Mutation notes on a minibinder for a glutaredoxin domain-containing protein

The target in this notebook was a glutaredoxin domain-containing protein from an unclassified Candidatus Methanoperedenaceae archaeon. Its chosen site posed a mixed chemical problem: greasy side chains lay beside polar and charged ones, on loops as well as a helix, so a binder had to bury the first without stranding the second. Every structure and every binding outcome below was computed, and none was measured.

Target sequence: MKVQVYTTDLCPNCKRLKKALESQKKAYKEVKMATSEALTELNMNGVFTMAAPVLQVEDTFYTYEKLFKDDDLDLELLKRILKDVEEDVEEDVEEDVEEDVEEAEEIGEVSA

Starting binder sequence: NKKLSSSSLSKKTLKKGLKIIIEKIKRIIEKRKKKKGKSSYEKEEIHFLENLIDVAKEAINSDDEEDLKRIFKILARYLEKIQ

Here is the predicted structure of the unmutated complex.
Amino acid sequence: MKVQVYTTDLCPNCKRLKKALESQKKAYKEVKMATSEALTELNMNGVFTMAAPVLQVEDTFYTYEKLFKDDDLDLELLKRILKDVEEDVEEDVEEDVEEDVEEAEEIGEVSA
Amino acid sequence: NKKLSSSSLSKKTLKKGLKIIIEKIKRIIEKRKKKKGKSSYEKEEIHFLENLIDVAKEAINSDDEEDLKRIFKILARYLEKIQ
Repeated sequence: MKVQVYTTDLCPNCKRLKKALESQKKAYKEVKMATSEALTELNMNGVFTMAAPVLQVEDTFYTYEKLFKDDDLDLELLKRILKDVEEDVEEDVEEDVEEDVEEAEEIGEVSA
Repeated sequence: NKKLSSSSLSKKTLKKGLKIIIEKIKRIIEKRKKKKGKSSYEKEEIHFLENLIDVAKEAINSDDEEDLKRIFKILARYLEKIQ
């Protein structure tokens, strides 16, 4: 499921939203809002704002005004928005570092 | 006038309009930078406006009529919001 967060550089509320998404284990892509591609996508979806963040879930966009009340993130709303978004299964760290089959004897191919 | 390629004339007009938008945004930025005691939100908006200027310059350099139309429309709406 597509989850994107549109951010700006000096954005405390962007950090709050990103932390809330990570706390709920939801994968997302961060996109700089003031870029040609981001503005085009936002405009195509009727979103015209200078206030970050903007949350996109599939084809639905949620502006700062919908997500926050006086800089307080509405966590209940966020839970409802993300209800159908699959959790990010990221903690499966490097558990198999032993490539048993493929130790092709690379003889000194040095990447400088 | 009307003998000019409609595409070529449209791009020239759109680039001129974007340059006007850039100058108006620059004036707004300068005015906001002079204000003392700016909140972090106000500083964020200044940075956003500076990035909009870069977006306009990129569209001008693209010389692509569809990019110019799209970006001009978007930036004109932002300018209306901040005037």

On the target, Leu39, Phe48 and Met50 offered hydrophobic surface, while Thr8, Asp9, Lys32, Thr40 and Asn43 offered polar or charged partners. The 83-residue binder met them with its second and third helices. Each mutant was made from the running best, which at first was the starting design.

1. The first mutant carried Glu45 to Val, on helix 2, where the binder's Glu45 had rested against the target's Met50. The predicted outcome of Glu45 to Val was a loss of binding to the target, so the running best stayed as it was. Val45 still touched Met50, but two hydrogen bonds elsewhere disappeared: binder Arg70 to target Thr40, and binder Lys81 to the backbone of target Phe48. Valine's shorter, uncharged side chain was probably a poorer fit here.

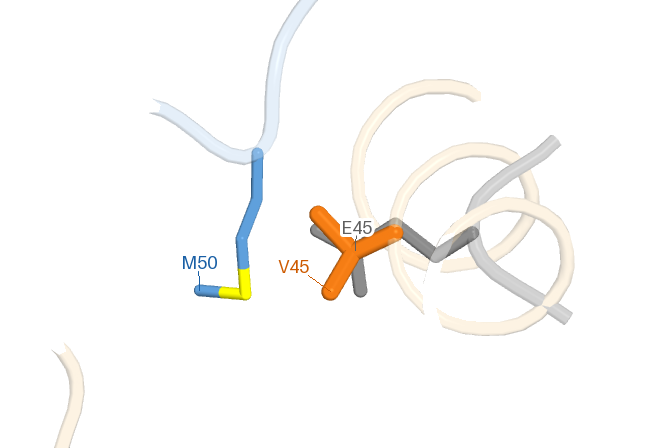
Binder Glu45 to Val beside the target's Met50, with the old side chain in gray, the new one in orange and the target residue in blue. Dashes in these pictures mark polar contacts in a single prediction; the text goes by what most predictions agree on, which may be fewer bonds.

2. Next came Leu52 to Met, further along helix 2. Leu52 had packed against the target's Leu39. With Leu52 to Met, the binder was predicted to bind the target less tightly, and the mutation was dropped. Met52 kept no lasting contact with the target. Binder Tyr78 also lost Met50, and Lys81 lost its hydrogen bond to the backbone of Phe48. Methionine is greasy too, so the likely fault was its more flexible shape rather than its polarity.

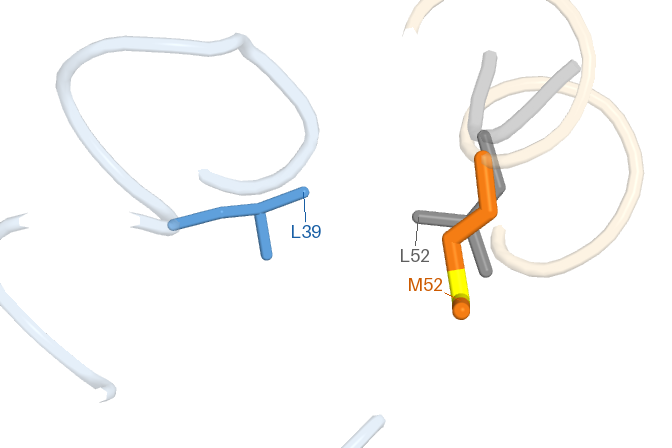
Binder Leu52 to Met, drawn with the target's Leu39.

3. This mutant paired Leu49 to His on helix 2 with Ile74 to Ser on helix 3. Leu49 had covered target Met50, and Ile74 had sat against target Leu39, Thr40 and Asn43. The double mutant was predicted to bind the target much worse, and the running best was kept. The model gave no pose reliable enough for reading new contacts. Both changes put polar groups where hydrophobic ones had been, which probably hurt, though their shares could not be separated.

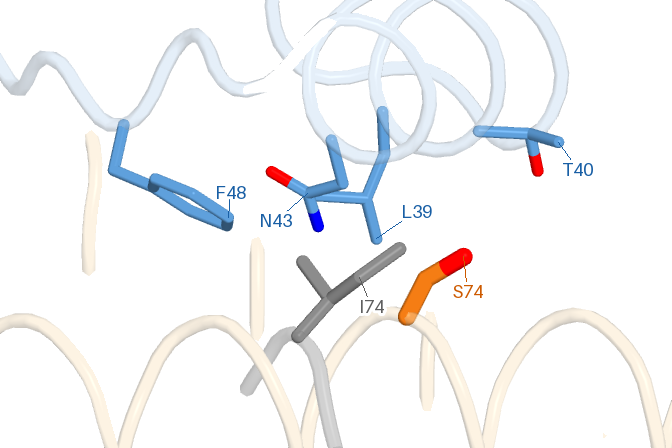
Binder Ile74 to Ser, drawn with the target's Leu39, Thr40, Asn43 and Phe48.

4. Here Glu44 to Ala, near the start of helix 2, was joined by Tyr78 to Arg on helix 3. Glu44 had leaned on target Leu10. Tyr78 had packed on Leu39, Phe48, Thr49 and Met50, and its side chain had hydrogen-bonded to the backbone of Thr49. The predicted outcome of the pair was a loss of binding to the target, and neither mutation was kept. Ala44 held nothing steadily. Arg78 still covered Leu39 and Phe48 and gained hydrogen bonds to Asn43 and to the backbone of Val47 and Thr49, but Met50 was left uncovered. Binder Val55 lost Thr35, and Arg70 lost Thr40. The added polar contacts apparently did not make up for these losses.

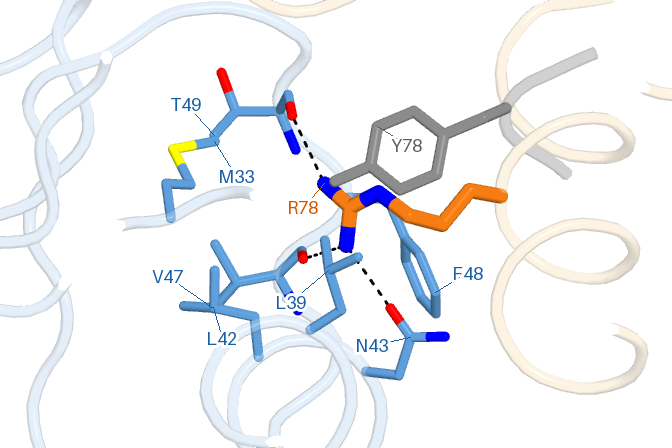
Binder Tyr78 to Arg, drawn with the target's Met33, Leu39, Leu42, Asn43, Val47, Phe48 and Thr49.

5. Three mutations came together: Glu44 to Ala, Leu49 to Ile and Tyr78 to Leu. The old residues had touched target Leu10, target Met50, and the Leu39 to Met50 patch respectively. With all three, the binder was predicted to bind the target far less tightly, and the running best did not change. No dependable pose emerged. Losing tyrosine's ring and hydroxyl may have contributed, but the trial could not assign blame.

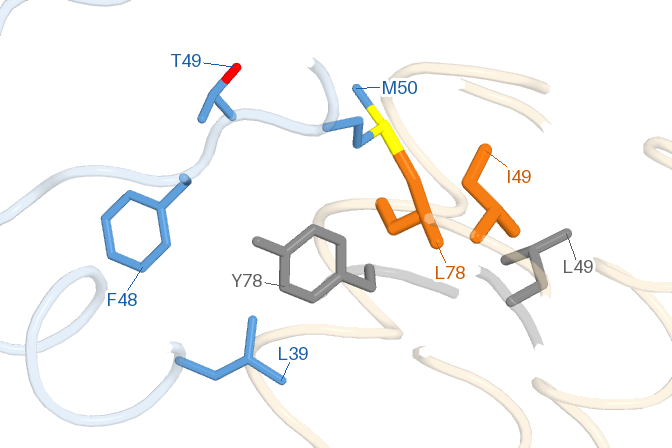
Binder Tyr78 to Leu and Leu49 to Ile, drawn with the target's Leu39, Phe48, Thr49 and Met50.

6. The next mutant combined Phe48 to Met and Asn51 to Gln on helix 2 with Tyr78 to Glu on helix 3. The binder's Phe48 had filled a space among target Met33, Ala34 and Met50; Asn51 had touched Ala34; Tyr78 had its contacts as before. This triple mutant was predicted to bind the target far worse, and it was set aside. The modelled pose was too uncertain to interpret. Removing two aromatic rings, one in favor of a charged group, was a plausible cause.

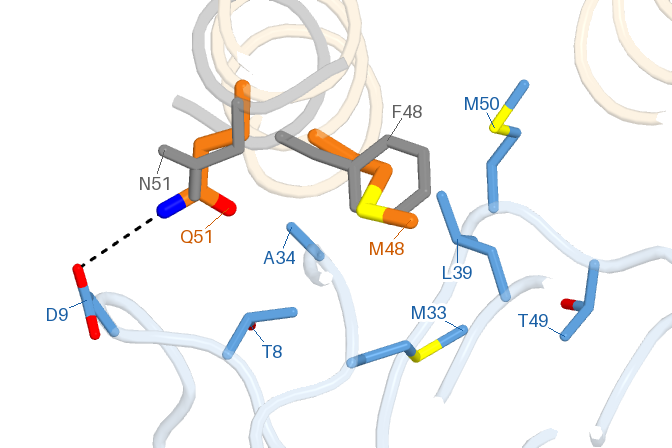
Binder Phe48 to Met and Asn51 to Gln, drawn with the target's Thr8, Asp9, Met33, Ala34, Leu39, Thr49 and Met50.

7. Leu49 to Asn and Leu52 to Phe were then tried together on helix 2, replacing the leucines that faced target Met50 and Leu39. The predicted outcome of the two was a large loss of binding to the target, so both leucines stayed. The new contacts could not be read with any confidence. Asparagine is polar and phenylalanine bulkier than leucine, so either could have disturbed the packing.

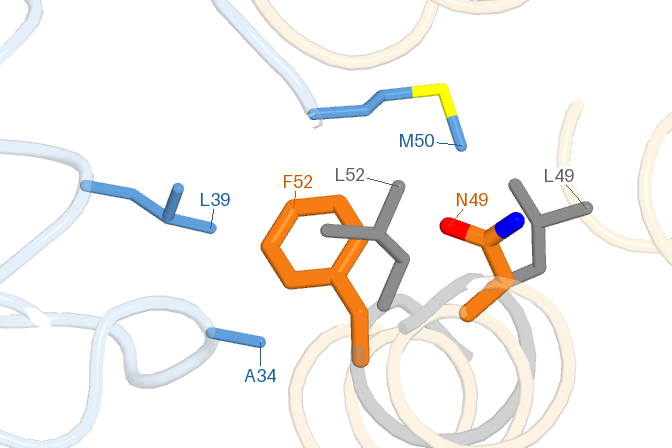
Binder Leu52 to Phe and Leu49 to Asn, laid onto the earlier design's pose, with the target's Ala34, Leu39 and Met50.

8. This mutant held Ser40 to Gln on helix 2, with Ile74 to Met and Lys81 to Tyr on helix 3. Ser40 had made no steady contact; Ile74 had packed on target Leu39, Thr40 and Asn43; Lys81 had lain on Phe48 and hydrogen-bonded to its backbone. With these mutations, the binder was predicted to bind the target less tightly, and none was carried forward. Gln40 only grazed Leu10 and Pro12, Met74 lost Thr40, and Tyr81 kept Phe48 without the hydrogen bond. The weaker contacts at 74 and 81 may both have mattered.

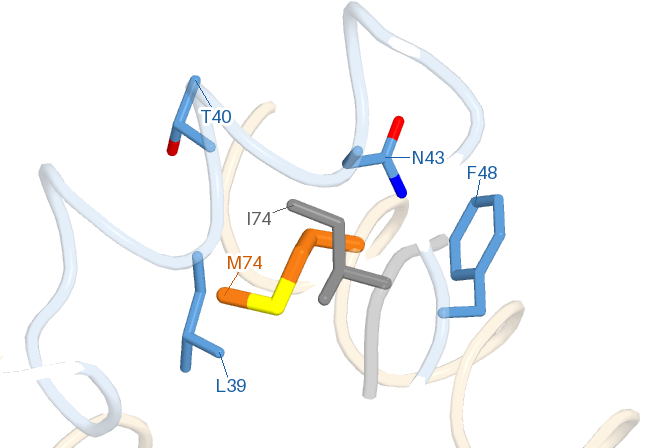
Binder Ile74 to Met, drawn with the target's Leu39, Thr40, Asn43 and Phe48.

9. Glu44 to Phe was paired with Phe48 to Leu, both on helix 2. Glu44 had rested on target Leu10, and the binder's Phe48 on Met33, Ala34 and Met50. The double mutant was predicted to bind the target much worse, and the running best stood. No trustworthy pose was available. One change added a bulky ring in place of a charge and the other removed a ring, and the trial did not show which did more harm.

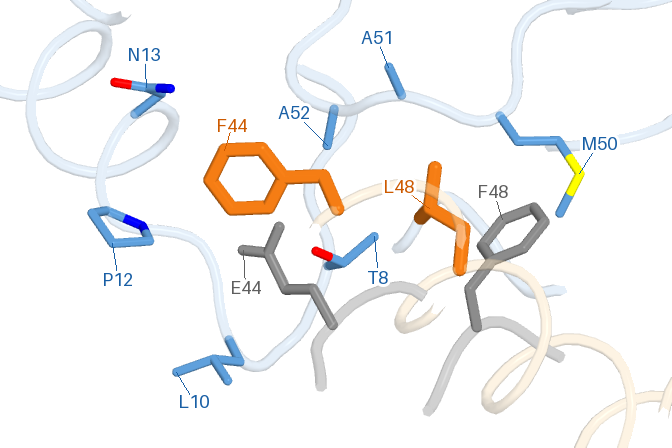
Binder Phe48 to Leu and Glu44 to Phe, drawn with the target's Thr8, Leu10, Pro12, Asn13, Met50, Ala51 and Ala52.

10. Glu44 to Leu was tested alone, again replacing the acid beside target Leu10. The predicted outcome of Glu44 to Leu was a large loss of binding to the target, and Glu44 was retained. The pose was too doubtful to give new contacts. A greasy residue might seem a natural partner for Leu10, but the polar loop around it probably suited a charged side chain better.

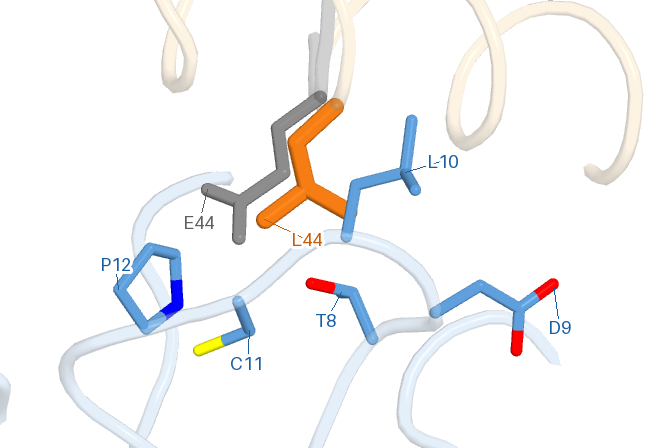
Binder Glu44 to Leu, laid onto the earlier design's pose, with the target's Thr8, Asp9, Leu10, Cys11 and Pro12.

11. Lys81 to Met was also a single mutation, late in helix 3. Lys81 had packed on target Phe48 and hydrogen-bonded to its backbone. With Lys81 to Met, the binder was predicted to bind the target more tightly, and this mutant became the running best. Met81 gave up the hydrogen bond but covered both Phe48 and Met50. An uncharged, flexible side chain probably suited this hydrophobic patch better.

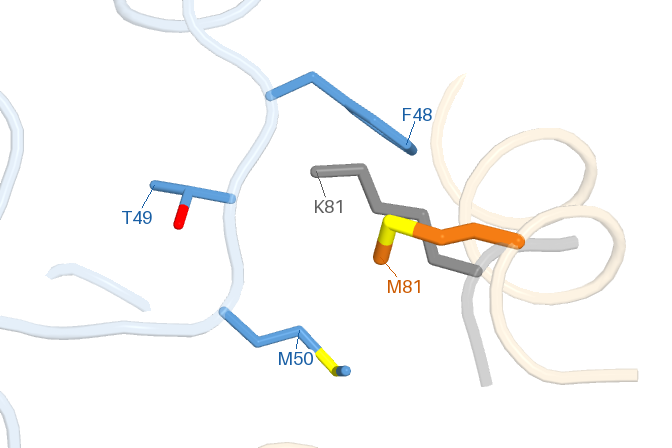
Binder Lys81 to Met, drawn with the target's Phe48, Thr49 and Met50.

12. From that new base, Glu44 to His, Leu52 to Ala and Met81 to Leu were combined. Glu44 had packed on target Leu10, Leu52 had lightly brushed Leu39, and Met81 had covered Phe48 and Met50. The triple mutant was predicted to bind the target far worse, so Met81 and its neighbors were kept. The model offered no firm pose. Loss of the acid at 44 and of bulk at 52 were both possible causes.

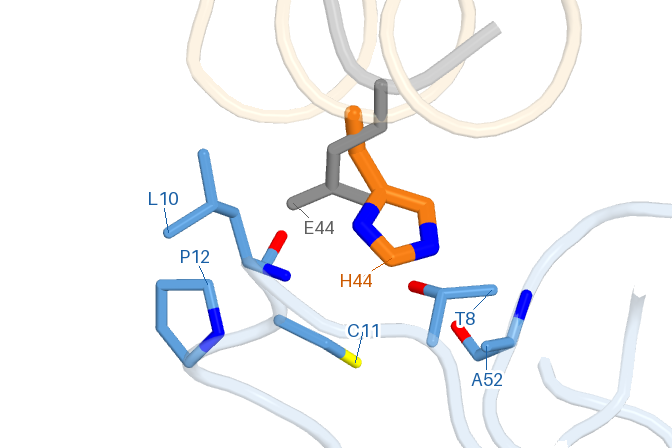
Binder Glu44 to His, drawn with the target's Thr8, Leu10, Cys11, Pro12 and Ala52.

13. Another triple mutant joined Glu44 to Leu, Phe48 to Met and Arg77 to Leu. Glu44 had touched target Leu10; the binder's Phe48 had packed on Thr8, Met33, Ala34 and Met50; Arg77 had lain on target Phe48 and hydrogen-bonded to Asn43. The predicted outcome of the three was a large loss of binding to the target, and the running best was unchanged. Contacts could not be assigned reliably. Glu44 to Leu had already done badly alone, so it may have been enough by itself.

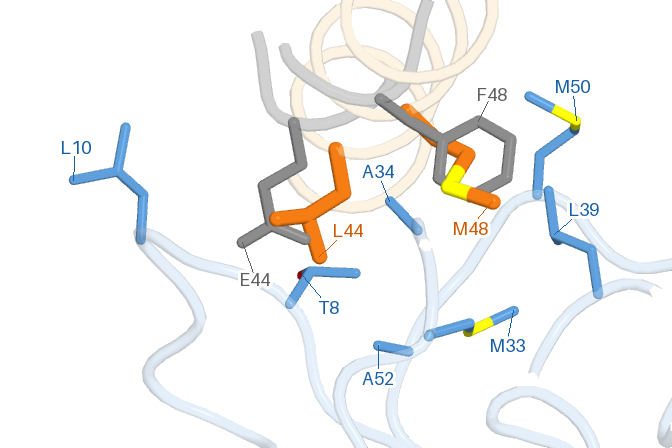
Binder Phe48 to Met and Glu44 to Leu, drawn with the target's Thr8, Leu10, Met33, Ala34, Leu39, Met50 and Ala52.

14. Lys2 to Pro, in the binder's leading loop, was tested with His47 to Val on helix 2. Lys2 had no steady target contact, while His47 had packed on target Leu10. With both mutations, the binder was predicted to bind the target more tightly, and both entered the running best. Pro2 still made no steady contact, and Val47 now packed on Asp9 instead of Leu10. The contacts did not clearly explain the gain, nor did the trial divide it between the two.

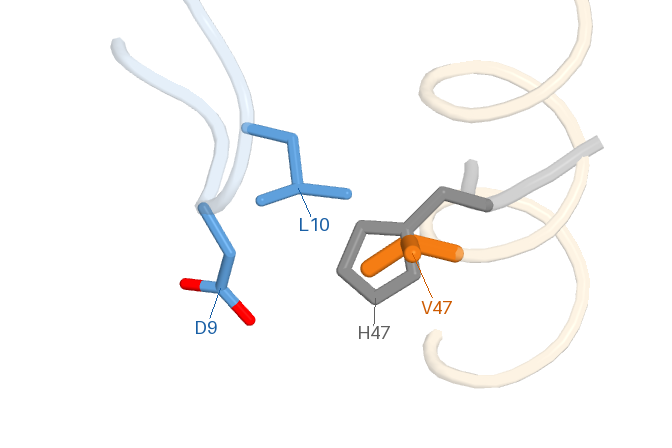
Binder His47 to Val, drawn with the target's Asp9 and Leu10.

15. Glu44 to Ala was now tried by itself, again removing the side chain that packed on target Leu10. The mutant was predicted to bind the target worse, and Glu44 stayed. Ala44 only skimmed Thr8, although binder Leu52 regained its packing on Leu39. Alanine was probably too short, and lacked the charge, to serve this loop.

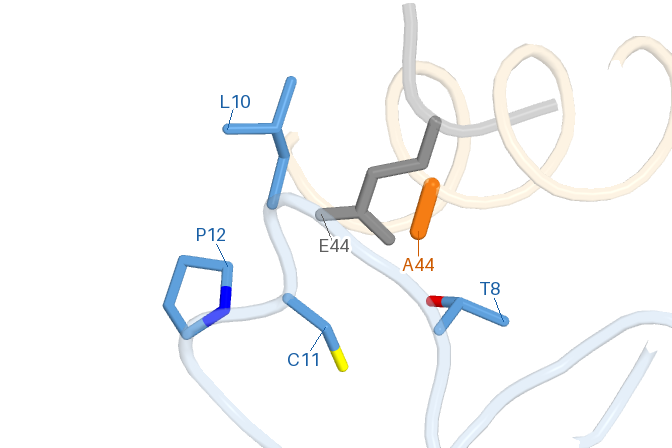
Binder Glu44 to Ala, drawn with the target's Thr8, Leu10, Cys11 and Pro12.

16. Two phenylalanines arrived together on helix 2: Glu44 to Phe and Leu49 to Phe. The old residues had packed on target Leu10 and Met50. The predicted outcome of the pair was a large loss of binding to the target, and neither was kept. Phe44 spread over Leu10, Cys11 and Pro12, and Phe49 still met Met50, but binder Glu45 lost Met50. The broader contact evidently did not help; crowding by two large rings was one possible reason.

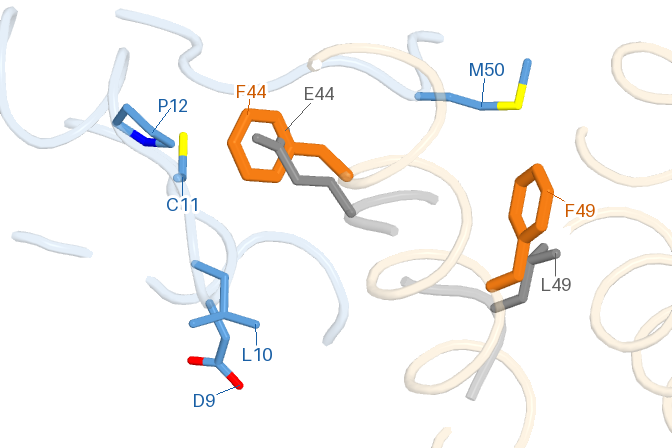
Binder Glu44 to Phe and Leu49 to Phe, drawn with the target's Asp9, Leu10, Cys11, Pro12 and Met50.

17. Glu45 to Ser returned to the helix 2 position that packed on target Met50. With Glu45 to Ser, the binder was predicted to bind the target less tightly, and Glu45 was kept. Ser45 made only a glancing contact with Met50. As with valine earlier, the shorter side chain probably gave poorer cover.

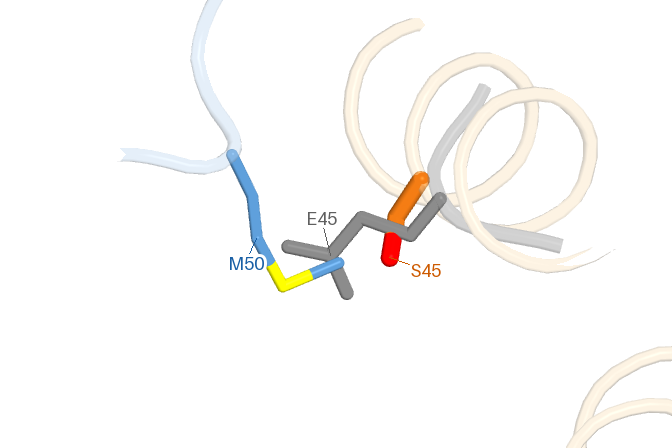
Binder Glu45 to Ser, drawn with the target's Met50.

18. This mutant combined Asn51 to Glu on helix 2 with Ile71 to Met and Ile82 to Ala on helix 3. Asn51 had packed on target Ala34, Ile71 on Ser36 and Ile82 on Met50. The triple mutant was predicted to bind the target better, and all three mutations entered the running best. Glu51 formed a salt bridge with Lys32, and its side chain hydrogen-bonded to the backbone of Asp9, despite the like charge of Asp9 nearby. It also packed on Thr8. Met71 kept Ser36, while Ala82 barely reached Met50. Binder Tyr41 gained Ala51 and Tyr64, and Glu44 moved from Leu10 to Cys11; Val55 lost Ser36, and Tyr78 lost its hydrogen bond to the backbone of Thr49. The new salt bridge was a likely contributor, but no single mutation could be credited.

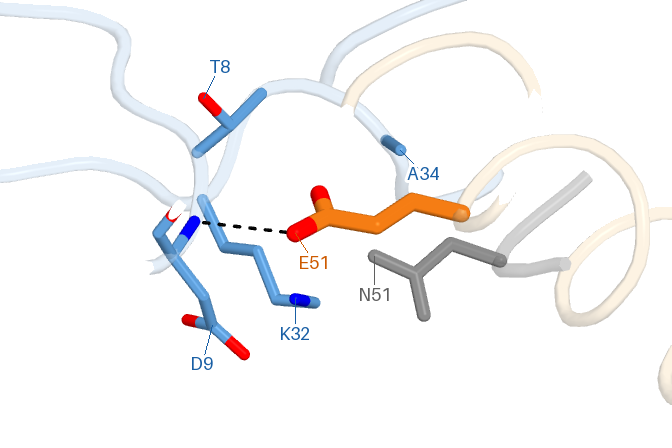
Binder Asn51 to Glu, drawn with the target's Thr8, Asp9, Lys32 and Ala34.

19. Arg77 to His was made on helix 3, where Arg77 had packed on target Phe48. The predicted outcome of Arg77 to His was no real change in binding to the target, so the running best kept its arginine. His77 also packed on Phe48. Binder Ala82 gained Met50, while Leu52 lost Leu39. Retaining the Phe48 contact probably explained the even result.

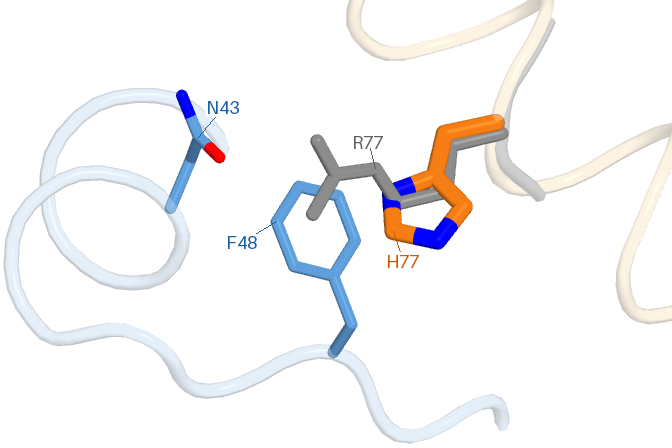
Binder Arg77 to His, drawn with the target's Asn43 and Phe48.

The overall best was therefore the mutant from trial 18, carrying Lys2 to Pro, His47 to Val, Asn51 to Glu, Ile71 to Met, Lys81 to Met and Ile82 to Ala. It was predicted to bind far better than the starting design, with a confidently modelled interface.

Final binder sequence: NPKLSSSSLSKKTLKKGLKIIIEKIKRIIEKRKKKKGKSSYEKEEIVFLEELIDVAKEAINSDDEEDLKRMFKILARYLEMAQ

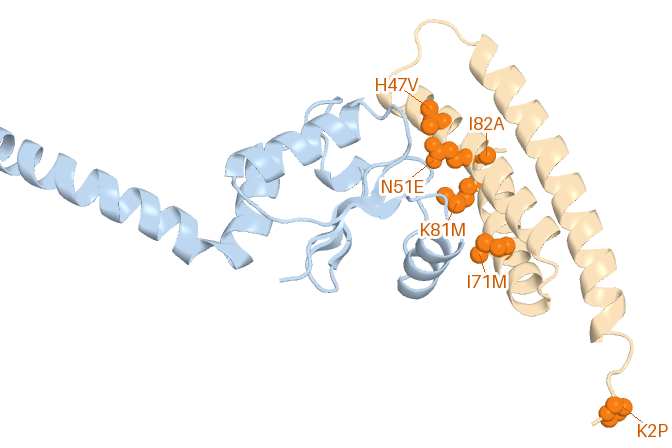
The whole final complex, with the target in pale blue, the binder in pale orange, and the side chains that differ from the start as orange spheres.

What the predictions favor for this target is a greasy core with selected charges at its edge. At the core, they favor keeping Phe48, Leu49 and Leu52 on helix 2, and Ile74 and Tyr78 on helix 3, over target Met33, Leu39, Phe48 and Met50. Only Leu52 was tested there by a single mutation, so the case for the others is weaker. Position 81 favors methionine, which spans target Phe48 and Met50.

At the edge, Glu44 beside the Thr8 to Cys11 loop is best left acidic: alanine and leucine each did worse alone, and phenylalanine and histidine failed in combinations. Glu45 is favored over valine or serine against Met50. Glutamate at 51 is promising because it can pair with Lys32, and valine at 47 is acceptable, though both arrived with other mutations. Position 77 seems to tolerate arginine or histidine over target Phe48.

The predictions advise against small or polar replacements in the core and against greasy ones at 44. They also warn that added contacts alone, as with Arg78 or Phe44, need not mean stronger predicted binding.